Student: The binder covers a helix and the neighbouring strands and loops of a DUF2188 domain-containing protein from an unclassified Luteibacter.

Target: MTAVTIYVARPSTARGLWRMTTNGRAEQFHATEGEAMKAATWLARFLEDAGEEVVVKMEAADGHWEIMRS

Starting antibody Fv, numbered sequentially along each chain: VH: QVQLVESGGGVAQPGRSLRLSCAASGFTISRSVTHWVRQAPGKGLEWVAGIRSNGNKTYYTDSVKGRFTISRDNSRSTLYLDINSLRAEDTAVYYCARMKFEDFDIHFDLWGLGTLVTVSS VL: DIQVTQSPSSLSAFVGDRVTITCRASQGSEHFLNWYQQKPGRAPKLLISSLSNQQRGVPSRFTASGSGTHFTLTISSLQPEDFATYYCQQISSSQRYAFGGGTKVDIK

Modelled complex:
């Protein structure tokens, strides 16, 4: 249970930005779902190559977390 | 207290072998990506080898590939570097280091004090 | 194949001077670049991680900037305890953990 989890969350404000977070406190913002998932996928591949175990989860429209990469 | 302590350095002739050890305390070594970094006297830092947190893959710089083996014993919380076919250019202080990812950053956050390997002809 | 290069290799400065150290990372923007301080006889110490994350206990006079392939570490007002050797480090996709050649900062 040492995996890094990357979260891709739906916009929470009128700004409409998608948010990417990890197990820490920092957030990165993206204009679209596609851009957010592209960034999350890149980070996941980078971390896996560096030796981390990674899970990517995306918030679905109904609010549940969908595993996109494991 | 979280720390890494290297040992096993010494003087060796070219062609001989040494095993370096790095004892980890205060954290779980089997959940960390760990590395060996060396520094020749008066020179800069050179990454040598790394091992994934689950231990299933190892990585080496080109100049040591085929001669050095990184390994880990989780029950002893110890990282190893087996140095075979020693060459004069392998003379260096050898550090072990922990790699950490946090807040979109990846870096070596914990280092040992190093152990000196001297290869004399 | 692409090395991390660091300049200058050494410099001498007075206490209070502004010091800038430059690091050129390998081509490609997808990497992390870190700065370490090393004093004689000691292991390196992480100073600033990528994204300009200053480590706890690191004085505010240390700042880092840059993107792409060009990065700088600046010490705004050099103090006696800052005389050391500084290394940048690139961490890129798998098997690339390259260090720059180092910059020795000496008292003048």
């Amino acid at each position: 249970m040492t995996a890094v989890t990357i979260y891709v969350a739906r916009p929470s404000t009128a700004r409409g930005l998608w948010r990417m977070t990890t197990n820490g406190r920092a957030e990165q913002f993206h204009a679209t779902e596609g851009e957010a998932m592209k960034a999350a996928t890149w980070l996941a591949r980078f971390l896996e190559d560096a030796g981390e175990e990674v899970v990517v989860k995306m918030e679905a429209a109904d609010g549940h977390w969908e595993i996109m990469r494991s | 207290q979280v720390q890494l302590v290297e040992s096993g350095g010494g003087v060796a002739q070219p062609g001989r072998s040494l095993r370096l050890s790095c004892a980890a305390s205060g954290f779980t070594i089997s959940r960390s990506v760990t590395h060996w970094v060396r520094q020749a006297p008066g020179k800069g830092l050179e990454w040598v080898a790394g091992i994934r947190s689950n231990g299933n893959k190892t990585y080496y710089t080109d100049s040591v590939k085929g001669r050095f083996t990184i390994s880990r014993d989780n029950s002893r919380s110890t990282l190893y570097l087996d140095i075979n076919s020693l060459r004069a250019e392998d003379t260096a202080v050898y550090y072990c280091a922990r790699m950490k990812f946090e807040d979109f950053d990846i870096h070596f956050d914990l280092w040992g004090l190093g152990t000196l390997v001297t290869v004399s002809s | 194949d692409i090395q991390v290069t660091q300049s200058p290799s050494s410099l001498s400065a007075f206490v209070g001077d502004r010091v800038t150290i430059t690091c050129r990372a390998s081509q490609g923007s997808e990497h992390f670049l870190n700065w370490y301080q090393q004093k004689p006889g000691r292991a390196p110490k992480l100073l600033i991680s990528s994204l300009s994350n200053q480590q706890r206990g690191v004085p505010s006079r240390f700042t880092a900037s840059g993107s792409g392939t060009h990065f700088t570490l600046t010490i705004s007002s050099l103090q006696p305890e800052d005389f050391a050797t500084y290394y940048c480090q690139q961490i890129s996709s798998s098997q690339r953990y390259a260090f720059g050649g180092g910059t020795k900062v000496d008292i003048k």

Tutor: The structures and binding effects here are computed predictions, not measurements. Residues marked heavy or light belong to the antibody, and the rest to the target. Each round is compared with the baseline, the best design so far.

Student: Round 1 is heavy R52L + F104Y + I106V. Heavy Arg52 hydrogen-bonds to the Glu48 backbone, heavy Phe104 lies against Met20, Ala26 to Gln28 and Leu43, and heavy Ile106 meets Phe46.

Tutor: Together they are predicted to impair binding. No reliable pose emerges, so the cause stays open.

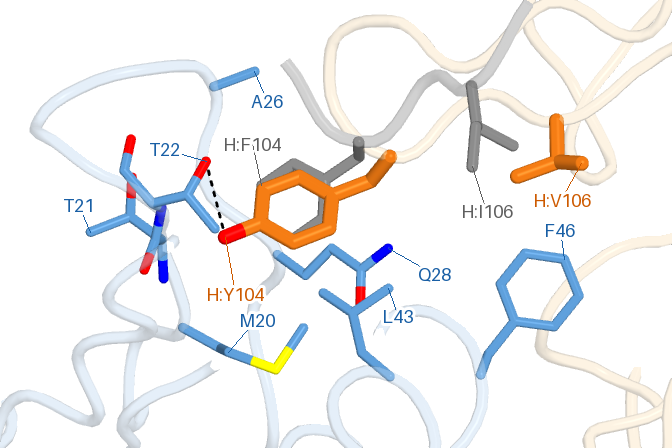
Heavy F104Y + I106V near Met20, Leu43 and Phe46, with old side chains gray, new ones orange and target residues blue. The close-ups each come from a single predicted structure, whose polar contacts are dashed; the text goes by what most predictions agree on, which may be fewer bonds.

Student: What about heavy R52S alone, replacing that arginine in CDR-H2?

Tutor: It is predicted to improve binding and enters the baseline. Heavy Ser52 keeps the arginine's contact with Gly51, heavy Lys57 takes over the Glu48 backbone bond, and light Gln95 bonds to the Ala50 backbone. A small residue probably lets its neighbours settle against the helix end.

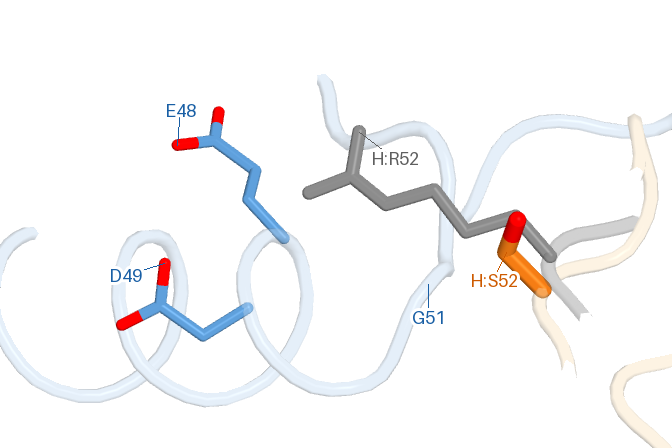
Heavy R52S beside Glu48, Asp49 and Gly51.

Student: Round 3 is light E30S, where the CDR-L1 glutamate rests on Trp42.

Tutor: Predicted binding is essentially unchanged, as is the baseline. The serine makes no lasting contact, suggesting that the glutamate contributes little.

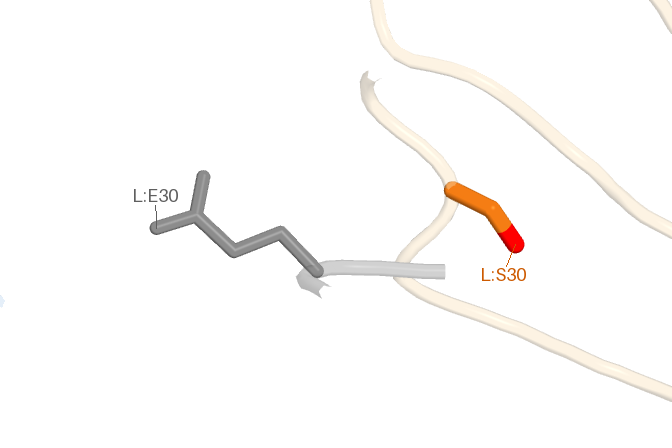
Light E30S, with the old binder overlaid on the new pose.

Student: And heavy M99V + light I91V + light Q95R? The old residues touch Ala50, Phe46, and Asp49 with Ala50, respectively.

Tutor: The combination is predicted to impair binding severely. Without a trustworthy pose, no single mutation can be blamed.

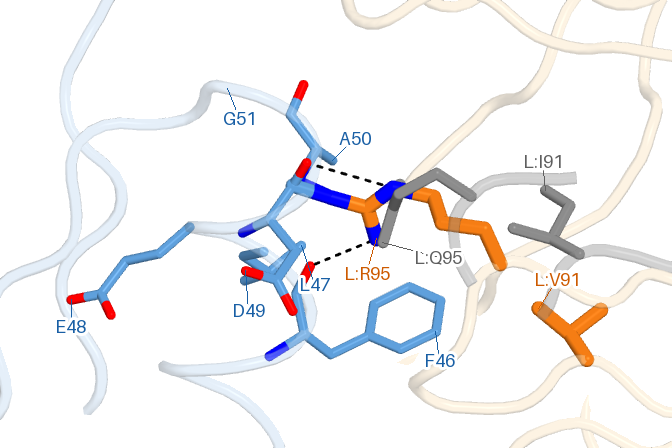
Light Q95R + I91V by the stretch from Phe46 to Gly51.

Student: Round 5 is heavy S52Y, replacing the serine against Gly51.

Tutor: That is predicted to impair binding. The tyrosine reaches Phe46 and Asp49, but the pose shifts and heavy Val33 leaves Gly51 and Glu52. Like arginine, it may be too bulky here.

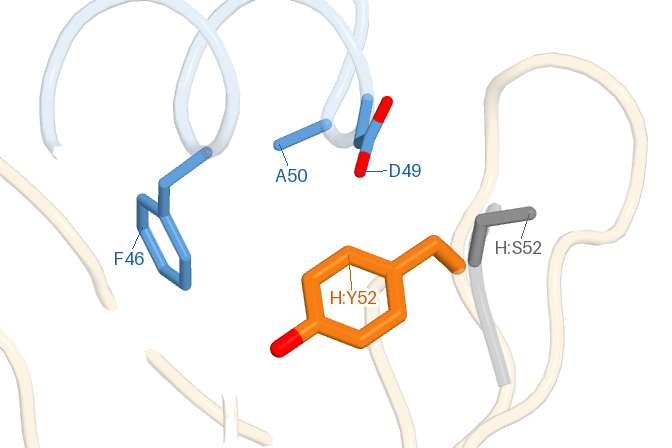
Heavy S52Y near Phe46, Asp49 and Ala50, with the old binder overlaid on the new pose.

Student: Next comes heavy S53V + F104L. The serine grazes Gly51, and the phenylalanine spans the strands and Leu43.

Tutor: This pair is predicted to improve binding and joins the baseline. Heavy Val53 sits on Gly51 and forms a backbone-to-backbone hydrogen bond with Ala50. Heavy Leu104 keeps Met20, Thr22, Ala26 and Glu27 but gives up Leu43. CDR-H2 may fit the helix end better, though either mutation could be responsible.

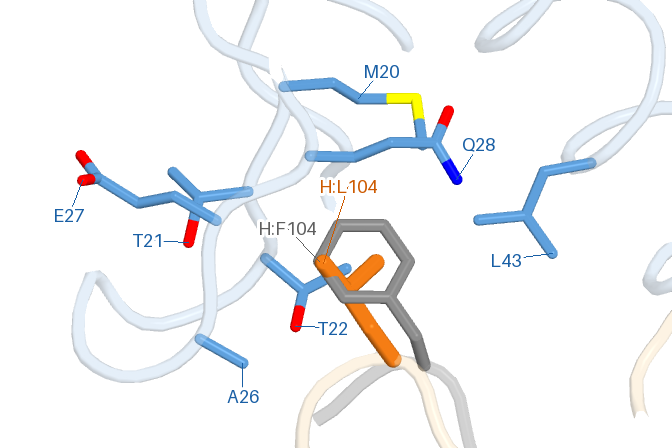
Heavy F104L among Met20, Thr22, Ala26, Glu27 and Leu43.

Student: Round 7 is heavy V33I + light S92D. The CDR-H1 valine touches Ala50, and the CDR-L3 serine brushes Trp42 and Phe46.

Tutor: They are predicted to impair binding. Both new residues keep the same partners, so the contacts offer no explanation.

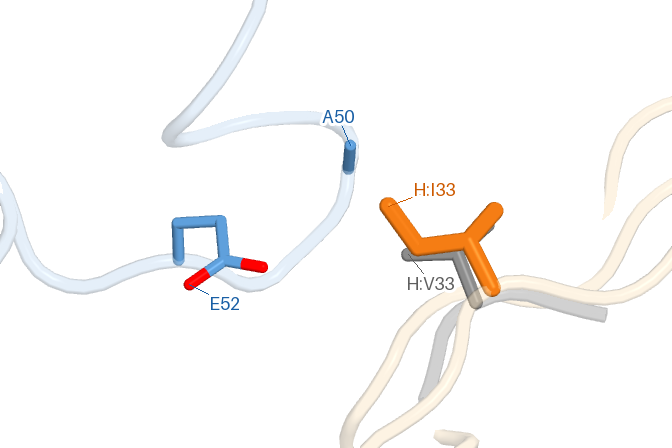
Heavy V33I beside Ala50 and Glu52.

Student: What about heavy V33I + light S29L? That serine has no stable contact with the target.

Tutor: This pairing is also predicted to impair binding, although light Leu29 reaches Ala39 and Trp42 and heavy Ile33 stays on Ala50. Added hydrophobic contact is no guarantee of a gain.

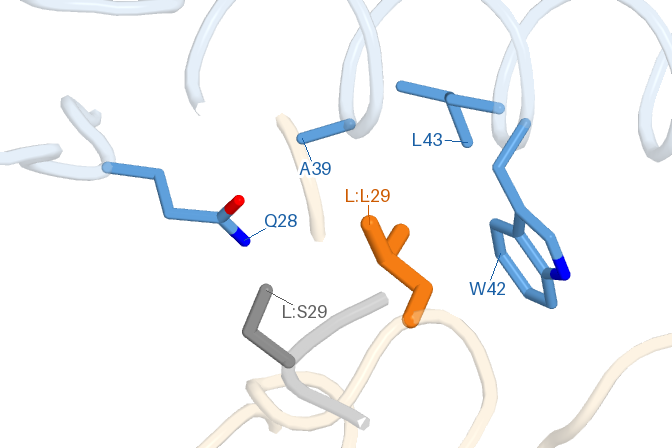
Light S29L near Ala39 and Trp42, with the old binder overlaid on the new pose.

Student: And heavy V33I by itself, at that Ala50 contact?

Tutor: Even alone it is predicted to impair binding, so it could account for the previous two results. It still touches only Ala50, and the extra carbon may fit poorly in this pose.

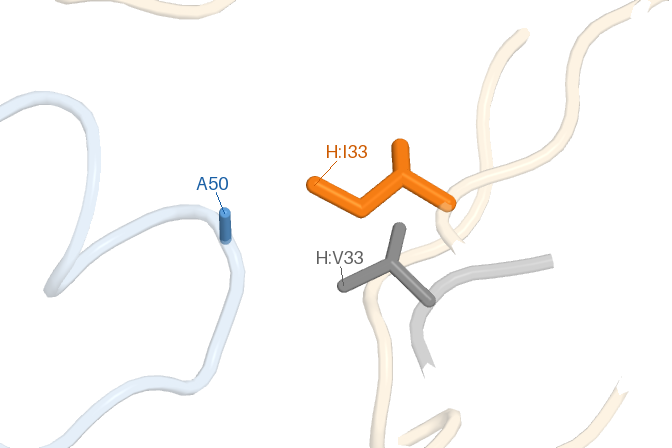
Heavy V33I against Ala50.

Student: Round 10 is heavy D103W + light E30F. The CDR-H3 aspartate lies on Arg25 and Ala26, bonding to the latter's backbone, while the glutamate touches Trp42.

Tutor: The mutations are predicted to impair binding. The tryptophan keeps that bond and reaches Ile6 and Leu43, while the phenylalanine adds Met20, Gln28 and Ala39. However, heavy Val53 trades its Ala50 bond for one with Asp49. The large rings may displace the binder.

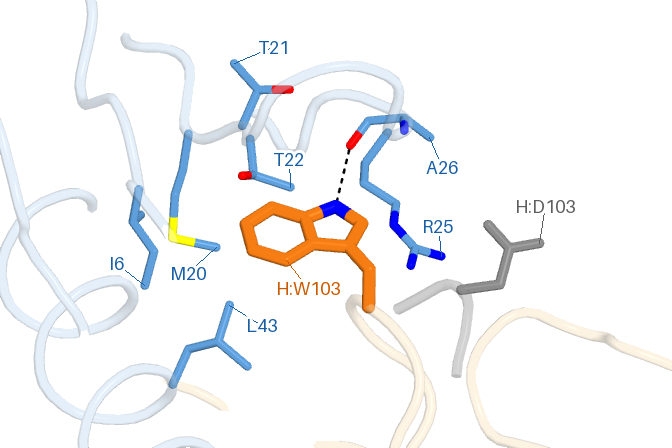
Heavy D103W near Ile6, Arg25, Ala26 and Leu43, with the old binder overlaid on the new pose.

Student: How does light S93Y fare? The serine hydrogen-bonds to Trp42.

Tutor: It is predicted to impair binding. The ring leans on Trp42 without that bond, and light Gln95 loses Phe46 and Asp49. Bulk probably disturbs how CDR-L3 sits.

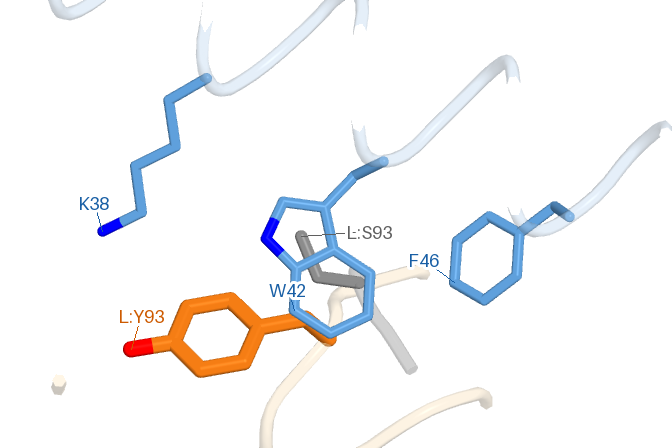
Light S93Y near Lys38, Trp42 and Phe46, with the old binder overlaid on the new pose.

Student: Round 12 is heavy Y59E, replacing a tyrosine that bonds to the Asp49 backbone.

Tutor: This mutation is predicted to impair binding. The glutamate finds no steady partner, and light Gln95 again loses Phe46 and Asp49. It is shorter than tyrosine and may be repelled by Glu48 and Asp49.

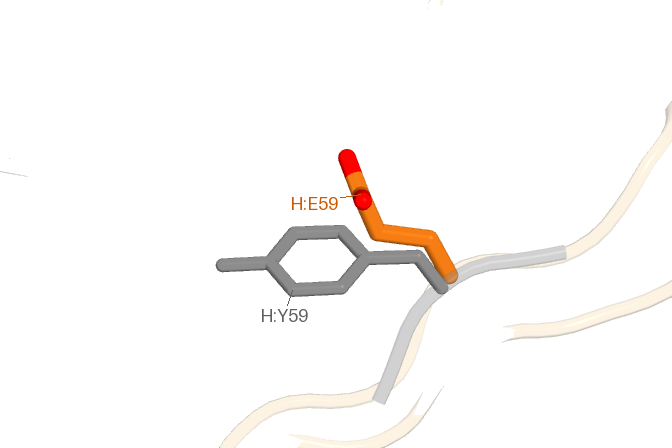
Heavy Y59E, with the old binder overlaid on the new pose.

Student: What of heavy I106M + light F32I? The isoleucine contacts Phe46, and the phenylalanine covers Trp42 and Leu43.

Tutor: They are predicted to impair binding greatly. Heavy Met106 retains Phe46, but light Ile32 keeps only Trp42, and heavy Asp103 comes off Ala26. The hydrophobic patch seems to need particular shapes, though the two effects cannot be separated.

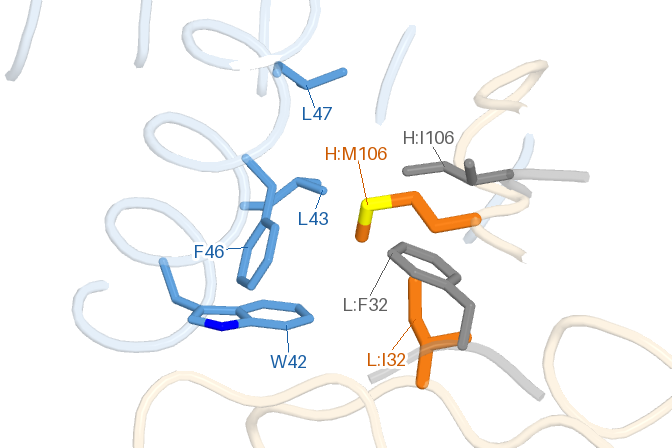
Heavy I106M + light F32I by Trp42, Leu43, Phe46 and Leu47.

Student: Round 14 is heavy R31K + light E30V, whose old residues touch Met1 and Trp42, respectively.

Tutor: Predicted binding stays about the same, and the baseline stands. Both contacts lapse, while light His31 gains a hydrogen bond to Trp42, perhaps compensating.

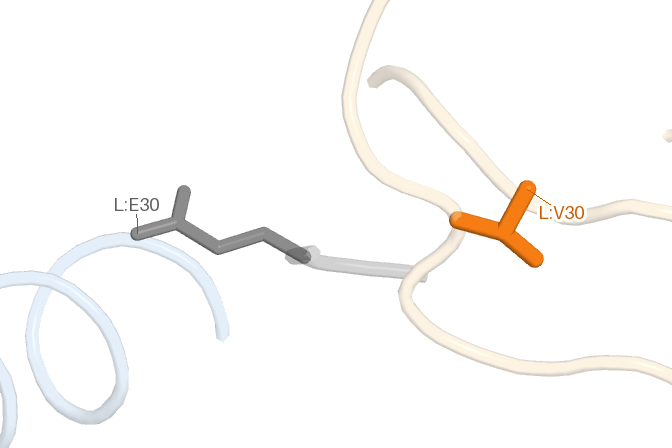
Light E30V, with the old binder overlaid on the new pose.

Student: Then heavy V33I + M99N + F101Y? The valine touches Ala50, the methionine skims it, and the CDR-H3 phenylalanine lies on Val4, Leu43 and Leu47.

Tutor: The set is predicted to improve binding and enters the baseline. The pose shifts: heavy Tyr101 covers Phe46, Leu47 and Ala50 and hydrogen-bonds to Glu52, heavy Asn99 meets Phe46, and heavy Ile33 spans Phe46, Asp49 and Ala50. Heavy Val53 now bonds to the Asp49 backbone. The new arrangement may give the isoleucine room, but no one mutation can take the credit.

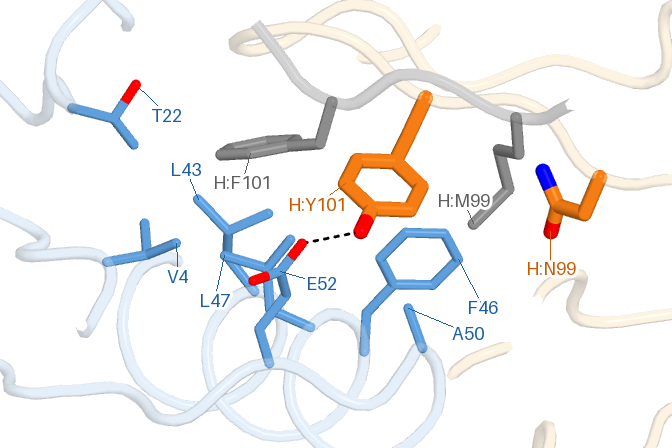
Heavy F101Y + M99N near Phe46, Leu47, Ala50 and Glu52.

Student: Round 16 is heavy R31K + light F32Y + light S93R. The arginine grazes Ala50, the phenylalanine rests on Trp42, and the serine just reaches Trp42.

Tutor: These are predicted to impair binding sharply. Heavy Lys31 has no firm contact, and light Tyr32 stays on Trp42. Light Arg93 forms a salt bridge with Asp49 but approaches the positive Arg45. The pose moves, and heavy Ile33 loses Phe46 and Asp49. Bulk and repulsion may contribute, though neither is isolated.

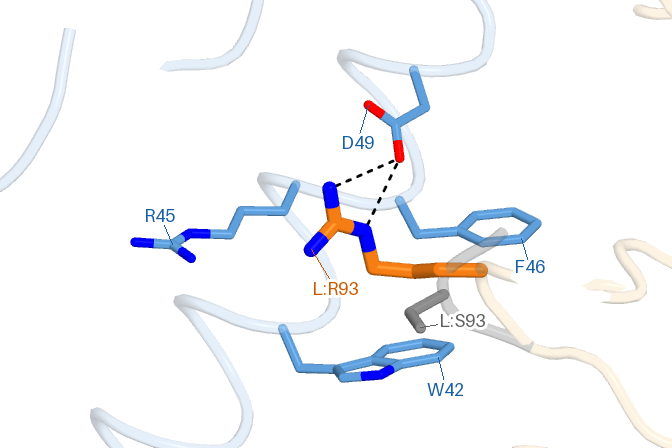
Light S93R among Trp42, Arg45, Phe46 and Asp49.

Student: Which design is best overall?

Tutor: The one from round 15, with heavy V33I + R52S + S53V + M99N + F101Y + F104L. It is predicted to bind far better than the start.

Its sequence: VH: QVQLVESGGGVAQPGRSLRLSCAASGFTISRSITHWVRQAPGKGLEWVAGISVNGNKTYYTDSVKGRFTISRDNSRSTLYLDINSLRAEDTAVYYCARNKYEDLDIHFDLWGLGTLVTVSS VL: DIQVTQSPSSLSAFVGDRVTITCRASQGSEHFLNWYQQKPGRAPKLLISSLSNQQRGVPSRFTASGSGTHFTLTISSLQPEDFATYYCQQISSSQRYAFGGGTKVDIK

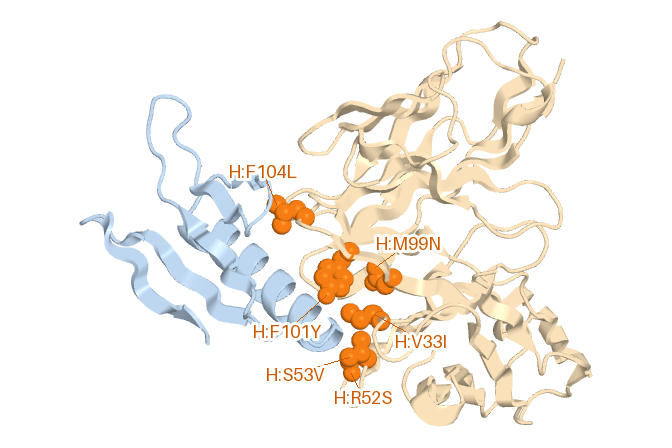
The whole final complex, with the target pale blue, the binder pale orange and the changed side chains as orange spheres.

Student: So what does this target want?

Tutor: The predictions favor hydrophobic cover for Trp42 and Phe46, from light Phe32, light Ile91 and heavy Ile106. At the helix end, they favor a small residue at heavy 52, with heavy Val53 and Tyr59 hydrogen-bonding to Asp49. Heavy Tyr101 offers a ring to Phe46 and Leu47 and a hydroxyl to Glu52, and heavy Ile33 is favored only alongside it and heavy Asn99. At the loop around Ala26, heavy Asp103 supplies hydrogen bonds and heavy Leu104 hydrophobic contact.

Light 30 tolerates serine or valine. The predictions argue against bulk at heavy 52 or light 93, an acid at heavy 59, and large rings added together at heavy 103 and light 30.